# Mutating a minibinder against a putative NADPH-quinone reductase

The target was the putative NADPH-quinone reductase (modulator of drug activity B) from Pseudomonadota.

Target sequence: MKTTLLMFHSRYRPSRINAALMAAAQTLDNLNVVDMNRLYPDERIDVATEIDRLLQSERLILQFPIQWYSTPPLLQRWQDLVLTHMYYLDYENTGKRFEGAPILVATTAGNTEAAYQPRGQNRFTMETLLTPLQATANRCRLPWGDPFVVYQADYLTDADLDVACQRYLTHIQSWRAQFVRGQ

Starting binder: SSDEEDRATMQEKLDQFEAELKSLKAAGELTQHAIDDAIVAVFFALDAEGLLRGDILREAGKKVKQITKEVKQ

Predicted structure:
């Protein structure tokens, strides 16, 4: 069951936690990791290549750090370019073939979980801040998996990173089991 | 009928899209990336008019592909 993980980050390389999460996910069978900012350092996405990548996949993970309560710029570009082409321009040959593929968001935040509560510094939960992506998944008919979130991302010890990576592997495996087709 | 008005509005946005591609071509700037950005822009313009639905969306997609092909020639 082929899973594509697209990693988006802000500049030169993924953060320490995102690099660790990517490396952990890469150990799973039938999971391919693509560092999108490394592939497209000028943010000029090859739309045909990325559509083909999705059509070769049965599941999609979007991994990224939260930036200004939202996605990194390249993830927004990817939605604009790839999803517009798949779901508006050429739906019958692309988007229609991808419908039903489960989608999982894996994200990291620098602040505490408490900060992302109605009475916290940021007032809004991560669940709330991810609803635009959930709405996009719904519009594209991609079953939405429960998001994976790591808080205090820049303050984790090596032991904390190991725990986060094990949580990530467990979460991905549970998500993949939840959406098994043909069973 | 509202279908006729919707298709007229769609055609107006398609004409603007075609003009943009022709302008890019005349300037020597008709790269695949510029085409992809123009395609996003025309569908966002159609979205602003409520036209990304049903048969009208499928028609728009076919016409955008045709226009792109013709301008690239």
């Amino acid at each position: 069951m082929k899973t594509t993980l697209l990693m988006f980050h802000s500049r030169y390389r993924p953060s320490r936690i995102n690099a660790a999460l990517m490396a952990a996910a890469q150990t799973l069978d039938n999971l391919n990791v693509v560092d999108m900012n490394r592939l497209y350092p000028d943010e000029r996405i090859d739309v045909a290549t990325e559509i083909d990548r999705l059509l070769q996949s049965e599941r999609l993970i979007l991994q990224f750090p939260i930036q200004w309560y939202s996605t990194p710029p390249l993830l927004q570009r990817w939605q604009d370019l790839v999803l517009t082409h798949m779901y508006y321009l050429d739906y019958e040959n692309t988007g229609k073939r991808f419908e039903g593929a489960p989608i999982l968001v894996a994200t990291t935040a620098g602040n505490t979980e408490a900060a992302y509560q109605p009475r916290g510094q940021n007032r809004f939960t991560m669940e709330t801040l991810l609803t635009p992506l959930q709405a996009t998944a719904n519009r594209c008919r991609l079953p939405w998996g429960d998001p994976f979130v790591v808080y205090q991302a820049d303050y984790l010890t090596d032991a904390d990173l190991d725990v986060a990576c094990q949580r990530y592997l467990t979460h991905i495996q549970s998500w993949r089991a939840q959406f098994v087709r043909g069973q | 009928s509202s279908d006729e008005e919707d298709r007229a509005t769609m055609q107006e946005k398609l004409d603007q899209f075609e003009a943009e591609l022709k302008s890019l071509k005349a300037a020597g700037e008709l790269t695949q990336h510029a085409i992809d950005d123009a395609i996003v822009a025309v569908f966002f313009a159609l979205d602003a008019e409520g036209l990304l639905r049903g048969d009208i969306l499928r028609e728009a997609g076919k016409k955008v592909k045709q226009i792109t092909k013709e301008v690239k020639q």

All structures and outcomes here were predicted by computation, and none was checked by experiment.

## I39W

The I39W mutant was predicted to bind far more loosely than the starting design. I39, on the binder's second helix, had rested against the target's H85 and L89, whereas the mutant could not be placed reliably on the target. The indole was probably too bulky for that space.

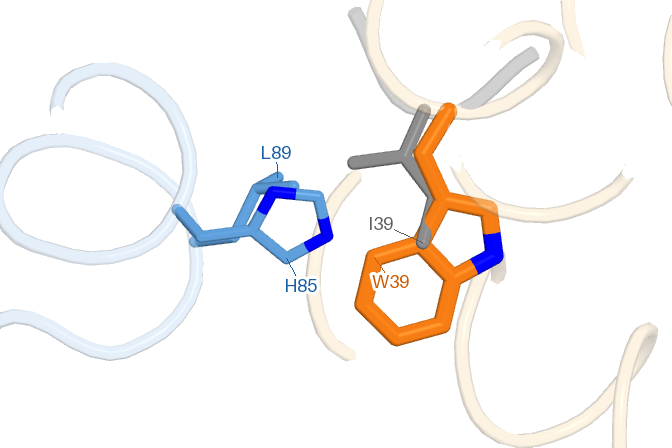
I39W beside target residues H85 and L89, with the old side chain in gray, the new one in orange and the target's residues in blue. Throughout, dashed lines are the polar contacts of just the one model drawn; the description keeps to bonds found in a majority of the models.

## F43L

With F43L, modelled binding was greatly diminished. F43, one turn further along helix 2, had lain against the target's T84, Y88 and L89, and with leucine no convincing complex formed. Leucine is also hydrophobic, so the site seemed to need the ring's size or flat face.

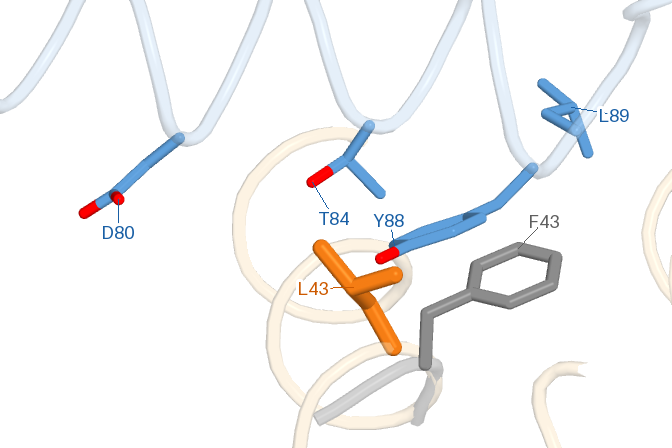
F43L overlaid on the earlier design's pose, with target residues D80, T84, Y88 and L89.

## D36L

The D36L swap loosened the binder's predicted grip severely. D36, on helix 2, had touched the target's V47 and H85 and made a hydrogen bond to the histidine. Leucine cannot make that bond, which may be why the mutant had no well-defined binding mode.

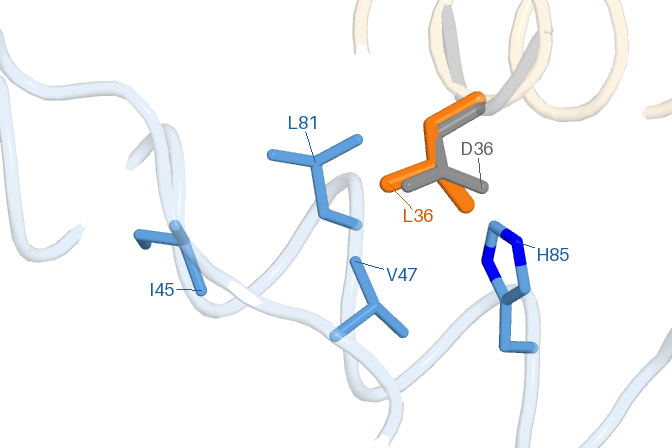
D36L superimposed on the earlier pose, near target residues I45, V47, L81 and H85.

## H33Y

Predicted affinity rose with H33Y, relative to the starting design. On helix 2, histidine had leaned against the target's R44; tyrosine kept that contact and added a hydrogen bond to the target's R77. The longer side chain presumably brought a polar group within reach of that arginine. This mutant became the best design so far.

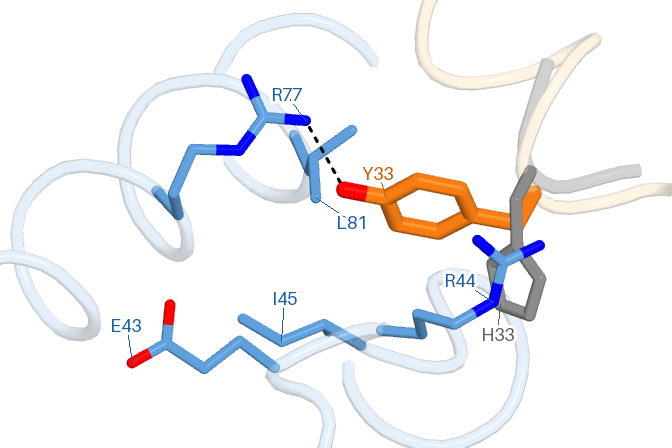
H33Y among target residues E43, R44, I45, R77 and L81.

## Y33F+V40I+F43I

Under Y33F+V40I+F43I, the computed interaction was strongly disfavored compared with the H33Y design. Y33 had bonded to the target's R77, V40 had sat against its D80, L81 and T84, and F43 had covered its T84, Y88 and L89. The mutant gave no dependable arrangement, and the loss could not be assigned to any one of these helix 2 swaps.

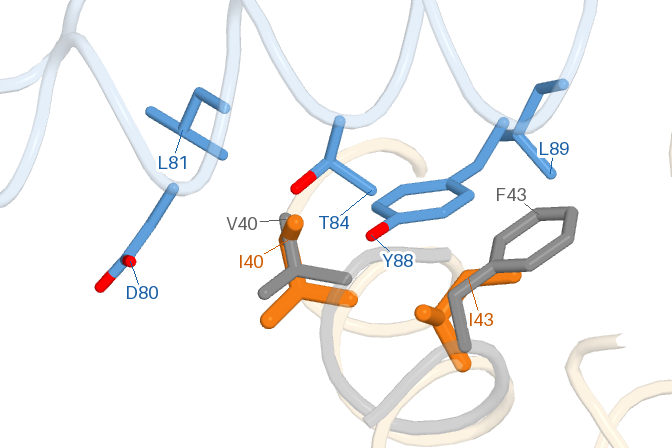
F43I and V40I with target residues D80, L81, T84, Y88 and L89.

## F43Q+G61A+K65Y

The outcome of F43Q+G61A+K65Y was a large loss in predicted engagement. On helix 3, G61 had only grazed the target's L89, while K65 had lain along that leucine and formed a salt bridge with the target's D90. The mutant's position on the target was uncertain. A polar amide in place of the F43 ring was a plausible cause, though the swaps were not separated.

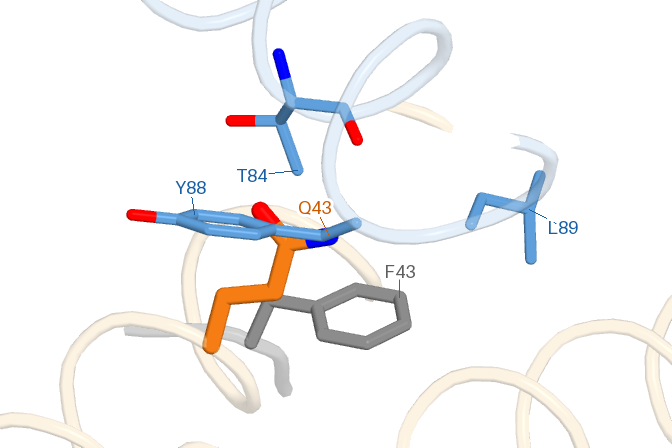
F43Q laid onto the earlier pose, facing target residues T84, Y88 and L89.

## G61A

On its own, G61A was predicted to bind more tightly than the best design so far. The new methyl group settled against the target's L89, which glycine had hardly reached, and the binder's K65 gained a hydrogen bond to that leucine's backbone. Alanine probably filled a small gap and may also have steadied helix 3. It was carried forward with H33Y.

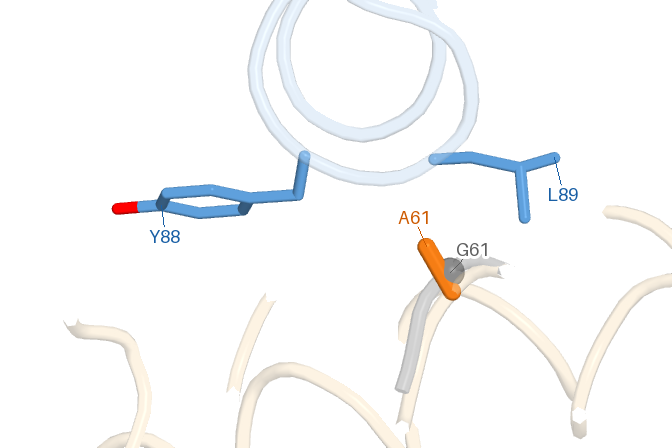
G61A next to target residues Y88 and L89.

## D36E+V64T+K65M

Modelled binding was much weakened by D36E+V64T+K65M. Before, D36 had bonded to the target's H85, V64 and K65 on helix 3 had both met its L89, and K65 had paired with its D90. No reliable complex emerged afterward. Lengthening an acid, making a hydrophobic contact polar and removing a charge could each have contributed.

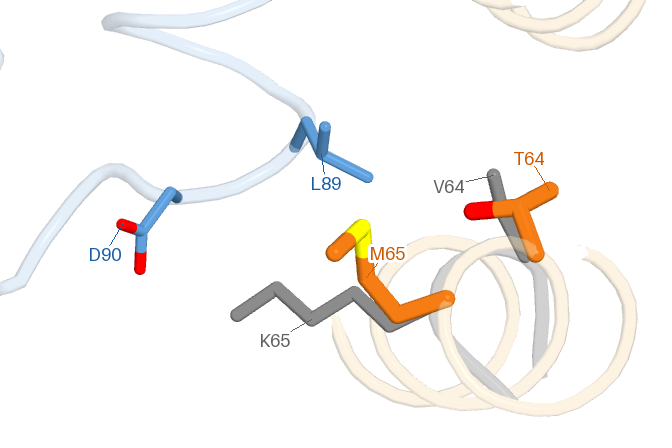
K65M and V64T overlaid on the earlier pose, with target residues L89 and D90.

## I39L

The I39L swap loosened the predicted hold on the target. Isoleucine had fitted against the target's H85 and L89, but leucine merely brushed its T84 and L89. The binder's D36 also lost both its packing and its hydrogen bond with H85. Since the side chains are isomers, shape appeared to matter here as well as size.

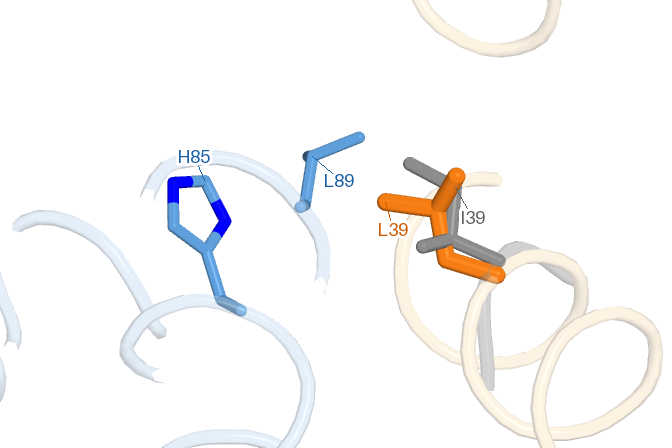
I39L alongside target residues H85 and L89.

## D36Q

Against the best design so far, computed affinity fell sharply with D36Q. Aspartate had engaged the target's V47 and H85, whereas the glutamine mutant found no clear placement. Glutamine can still form hydrogen bonds, so the missing charge or the extra length was the likelier problem.

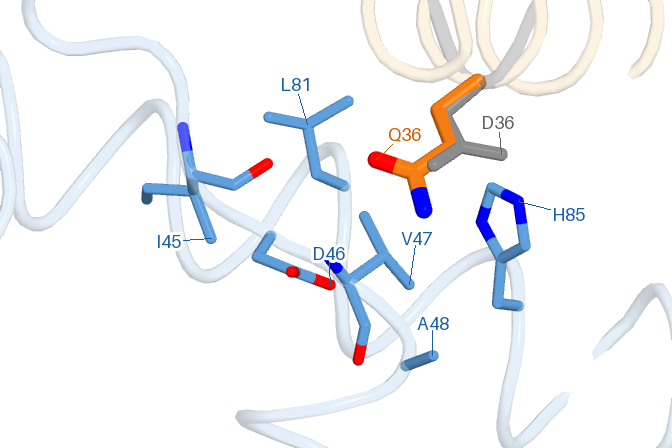
D36Q superimposed on the earlier pose, among target residues I45, D46, V47, A48, L81 and H85.

## L52V

Under L52V, the predicted interaction was essentially unaffected. This binder loop position touched the target's Y88 with either side chain, suggesting that a smaller hydrophobic residue sufficed. The binder's K65 lost its hydrogen bond to the target's L89 backbone at no evident cost. The best design so far kept leucine.

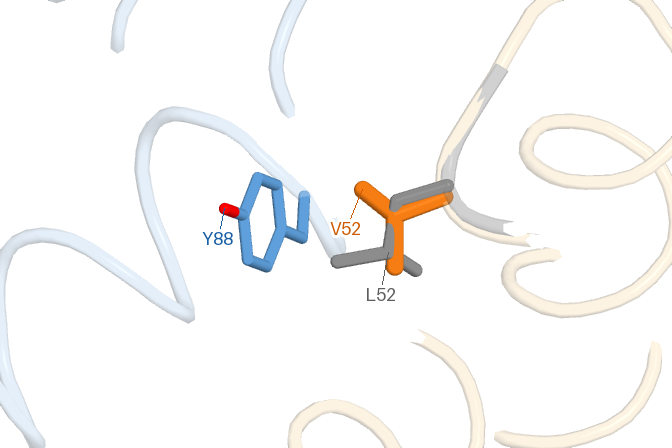
L52V beside target residue Y88.

## D36E+F43D+L52Y

The result of D36E+F43D+L52Y was a heavy loss in modelled binding. The original residues had spanned the target from V47 and H85 to Y88 and L89, and the mutant's contacts could not be trusted. Putting a charge at position 43, against a largely nonpolar surface, looked costly, but the longer acid or the larger loop residue might also have hurt.

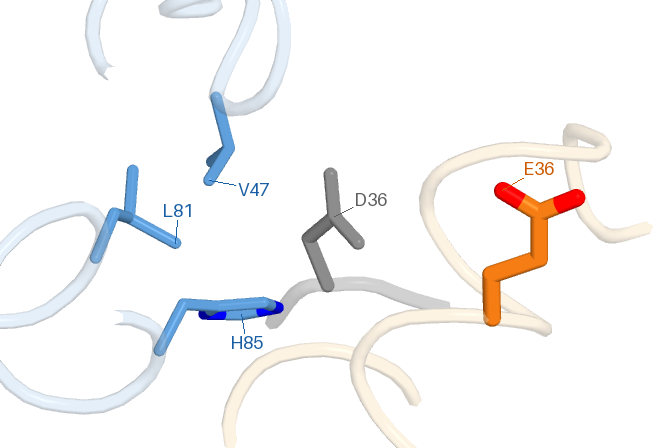
D36E laid onto the earlier pose, with target residues V47, L81 and H85.

## F43M

The F43M mutant was expected to bind far more weakly than the best design so far. Methionine still reached the target's T84 and L89 but lost the contact with its Y88. Together with F43L, this suggested that a nonaromatic side chain could not cover the patch as the phenyl ring did.

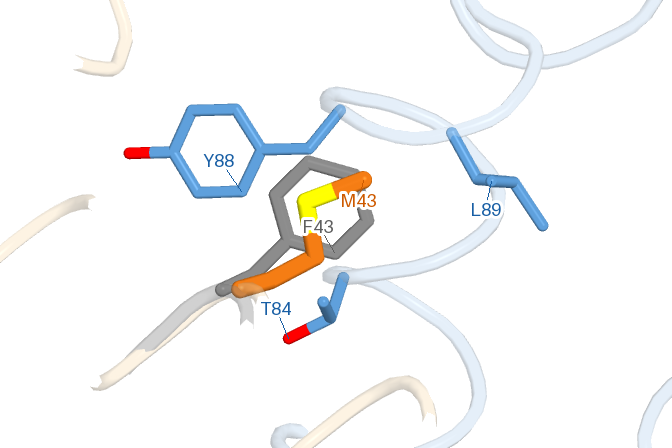
F43M with target residues T84, Y88 and L89.

## D36T

With D36T, predicted binding was greatly reduced. The aspartate's contacts with the target's V47 and H85 gave way to a poorly defined complex. Threonine is neutral and branches close to the backbone, and its hydroxyl apparently could not stand in for the carboxylate.

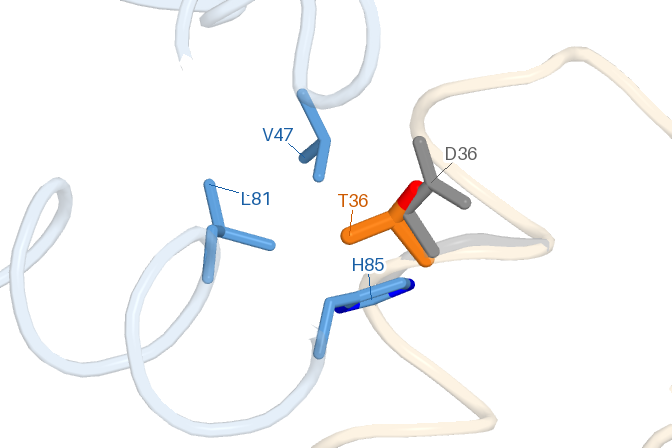
D36T overlaid on the earlier pose, near target residues V47, L81 and H85.

## K65R

The K65R swap left the computed grip about as it was. Arginine kept lysine's packing against the target's L89 and the hydrogen bond to its backbone, but lost contact with the target's D90, salt bridge included. That ion pair therefore seemed dispensable, at least with arginine present. Lysine stayed.

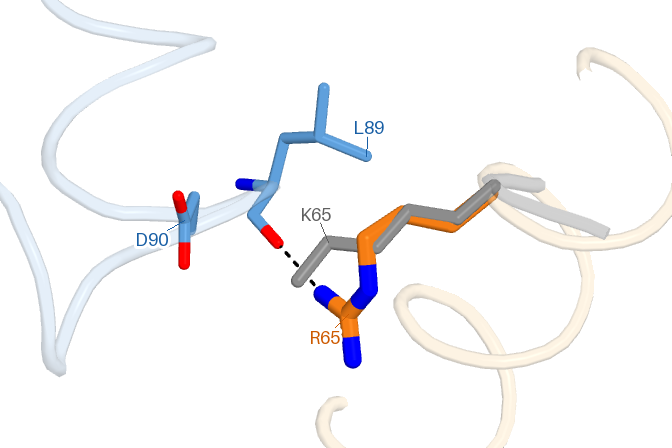
K65R next to target residues L89 and D90.

## D36S

Predicted affinity dropped steeply after D36S. Where aspartate had met the target's V47 and H85, serine left the binder without a settled position. Crowding could hardly explain this for so small a residue, which pointed to a need for aspartate's charge and reach.

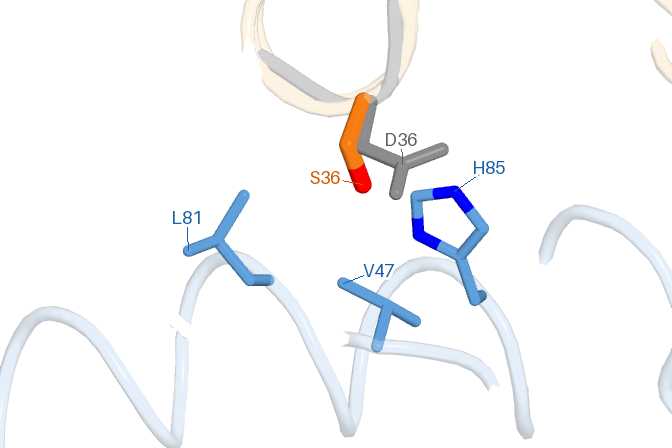
D36S superimposed on the earlier pose, with target residues V47, L81 and H85.

## Y33F

Under Y33F alone, the modelled interaction was heavily disfavored. Tyrosine had rested on the target's R44 and hydrogen-bonded to its R77, and without the hydroxyl no credible complex remained. The starting histidine had supported an interface without that bond, so polarity beside these arginines may have mattered as well as the bond itself.

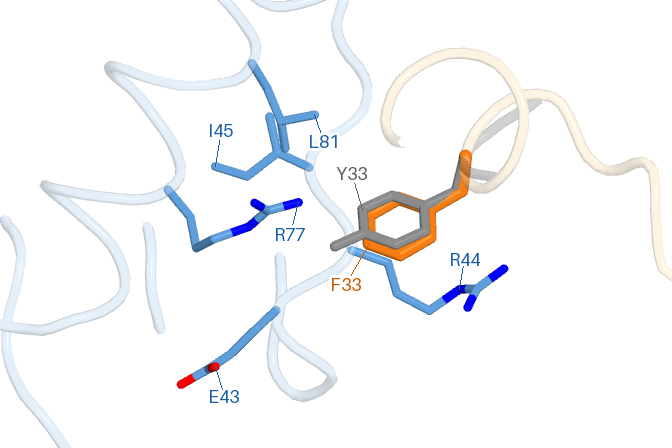
Y33F laid onto the earlier pose, among target residues E43, R44, I45, R77 and L81.

## Q16A+V42A+L52V

The outcome of Q16A+V42A+L52V was an improvement in predicted engagement, and all three swaps were kept. Binder positions 16, on helix 1, and 42, on helix 2, made no persistent contact with the target before or after, while V52 touched the target's Y88 as leucine had. The contacts did not explain the gain. L52V alone had been neutral, and alanine's preference for helices might have helped, but neither alanine swap was tested separately.

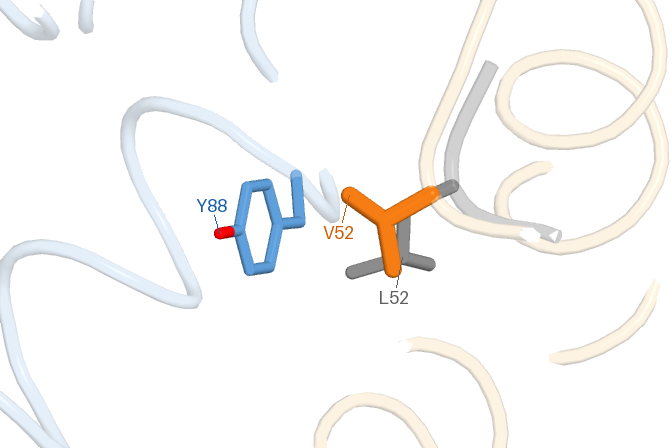
L52V, from Q16A+V42A+L52V, beside target residue Y88.

## H33Y+G61A+Q16A+V42A+L52V and what the target wanted

The best design overall carried H33Y+G61A+Q16A+V42A+L52V. It was predicted to bind far better than the start, with a well-defined modelled interface.

Final binder: SSDEEDRATMQEKLDAFEAELKSLKAAGELTQYAIDDAIVAAFFALDAEGLVRGDILREAAKKVKQITKEVKQ

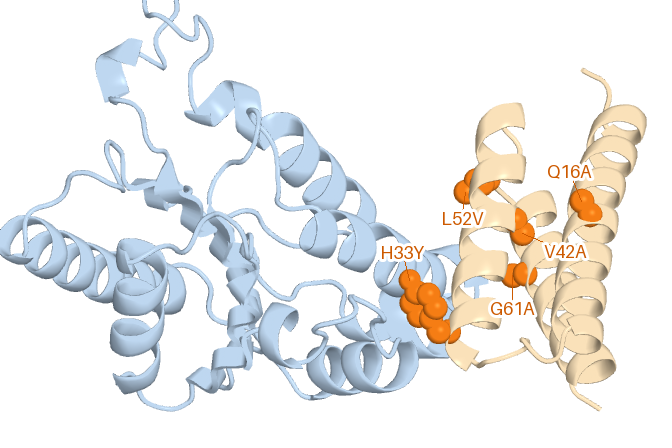
The whole final complex, with the target in pale blue, the binder in pale orange and the side chains that differ from the start as orange spheres.

The predictions favored an interface carried by the binder's helix 2, with demanding requirements at four positions. These were tyrosine at 33 for the target's R44 and R77, aspartate at 36 for its V47 and H85, isoleucine at 39 for its H85 and L89, and phenylalanine at 43 across its T84, Y88 and L89. The binder's D37 paired with the target's R77, and its V40 and F44 lay against the target's D80, but none of these was varied alone.

Around the target's Y88 and L89, the favored design placed aliphatic side chains, with alanine preferred over glycine at 61, either leucine or valine at 52, and L57 and V64 retained from the start. Lysine and arginine served about equally at binder position 65, and alanines at 16 and 42 were favored as part of a combination with V52.

The predictions argued against removing the hydroxyl from the binder's Y33, replacing D36 even with a neutral polar residue, enlarging or rebranching I39, and giving up the aromatic ring of F43.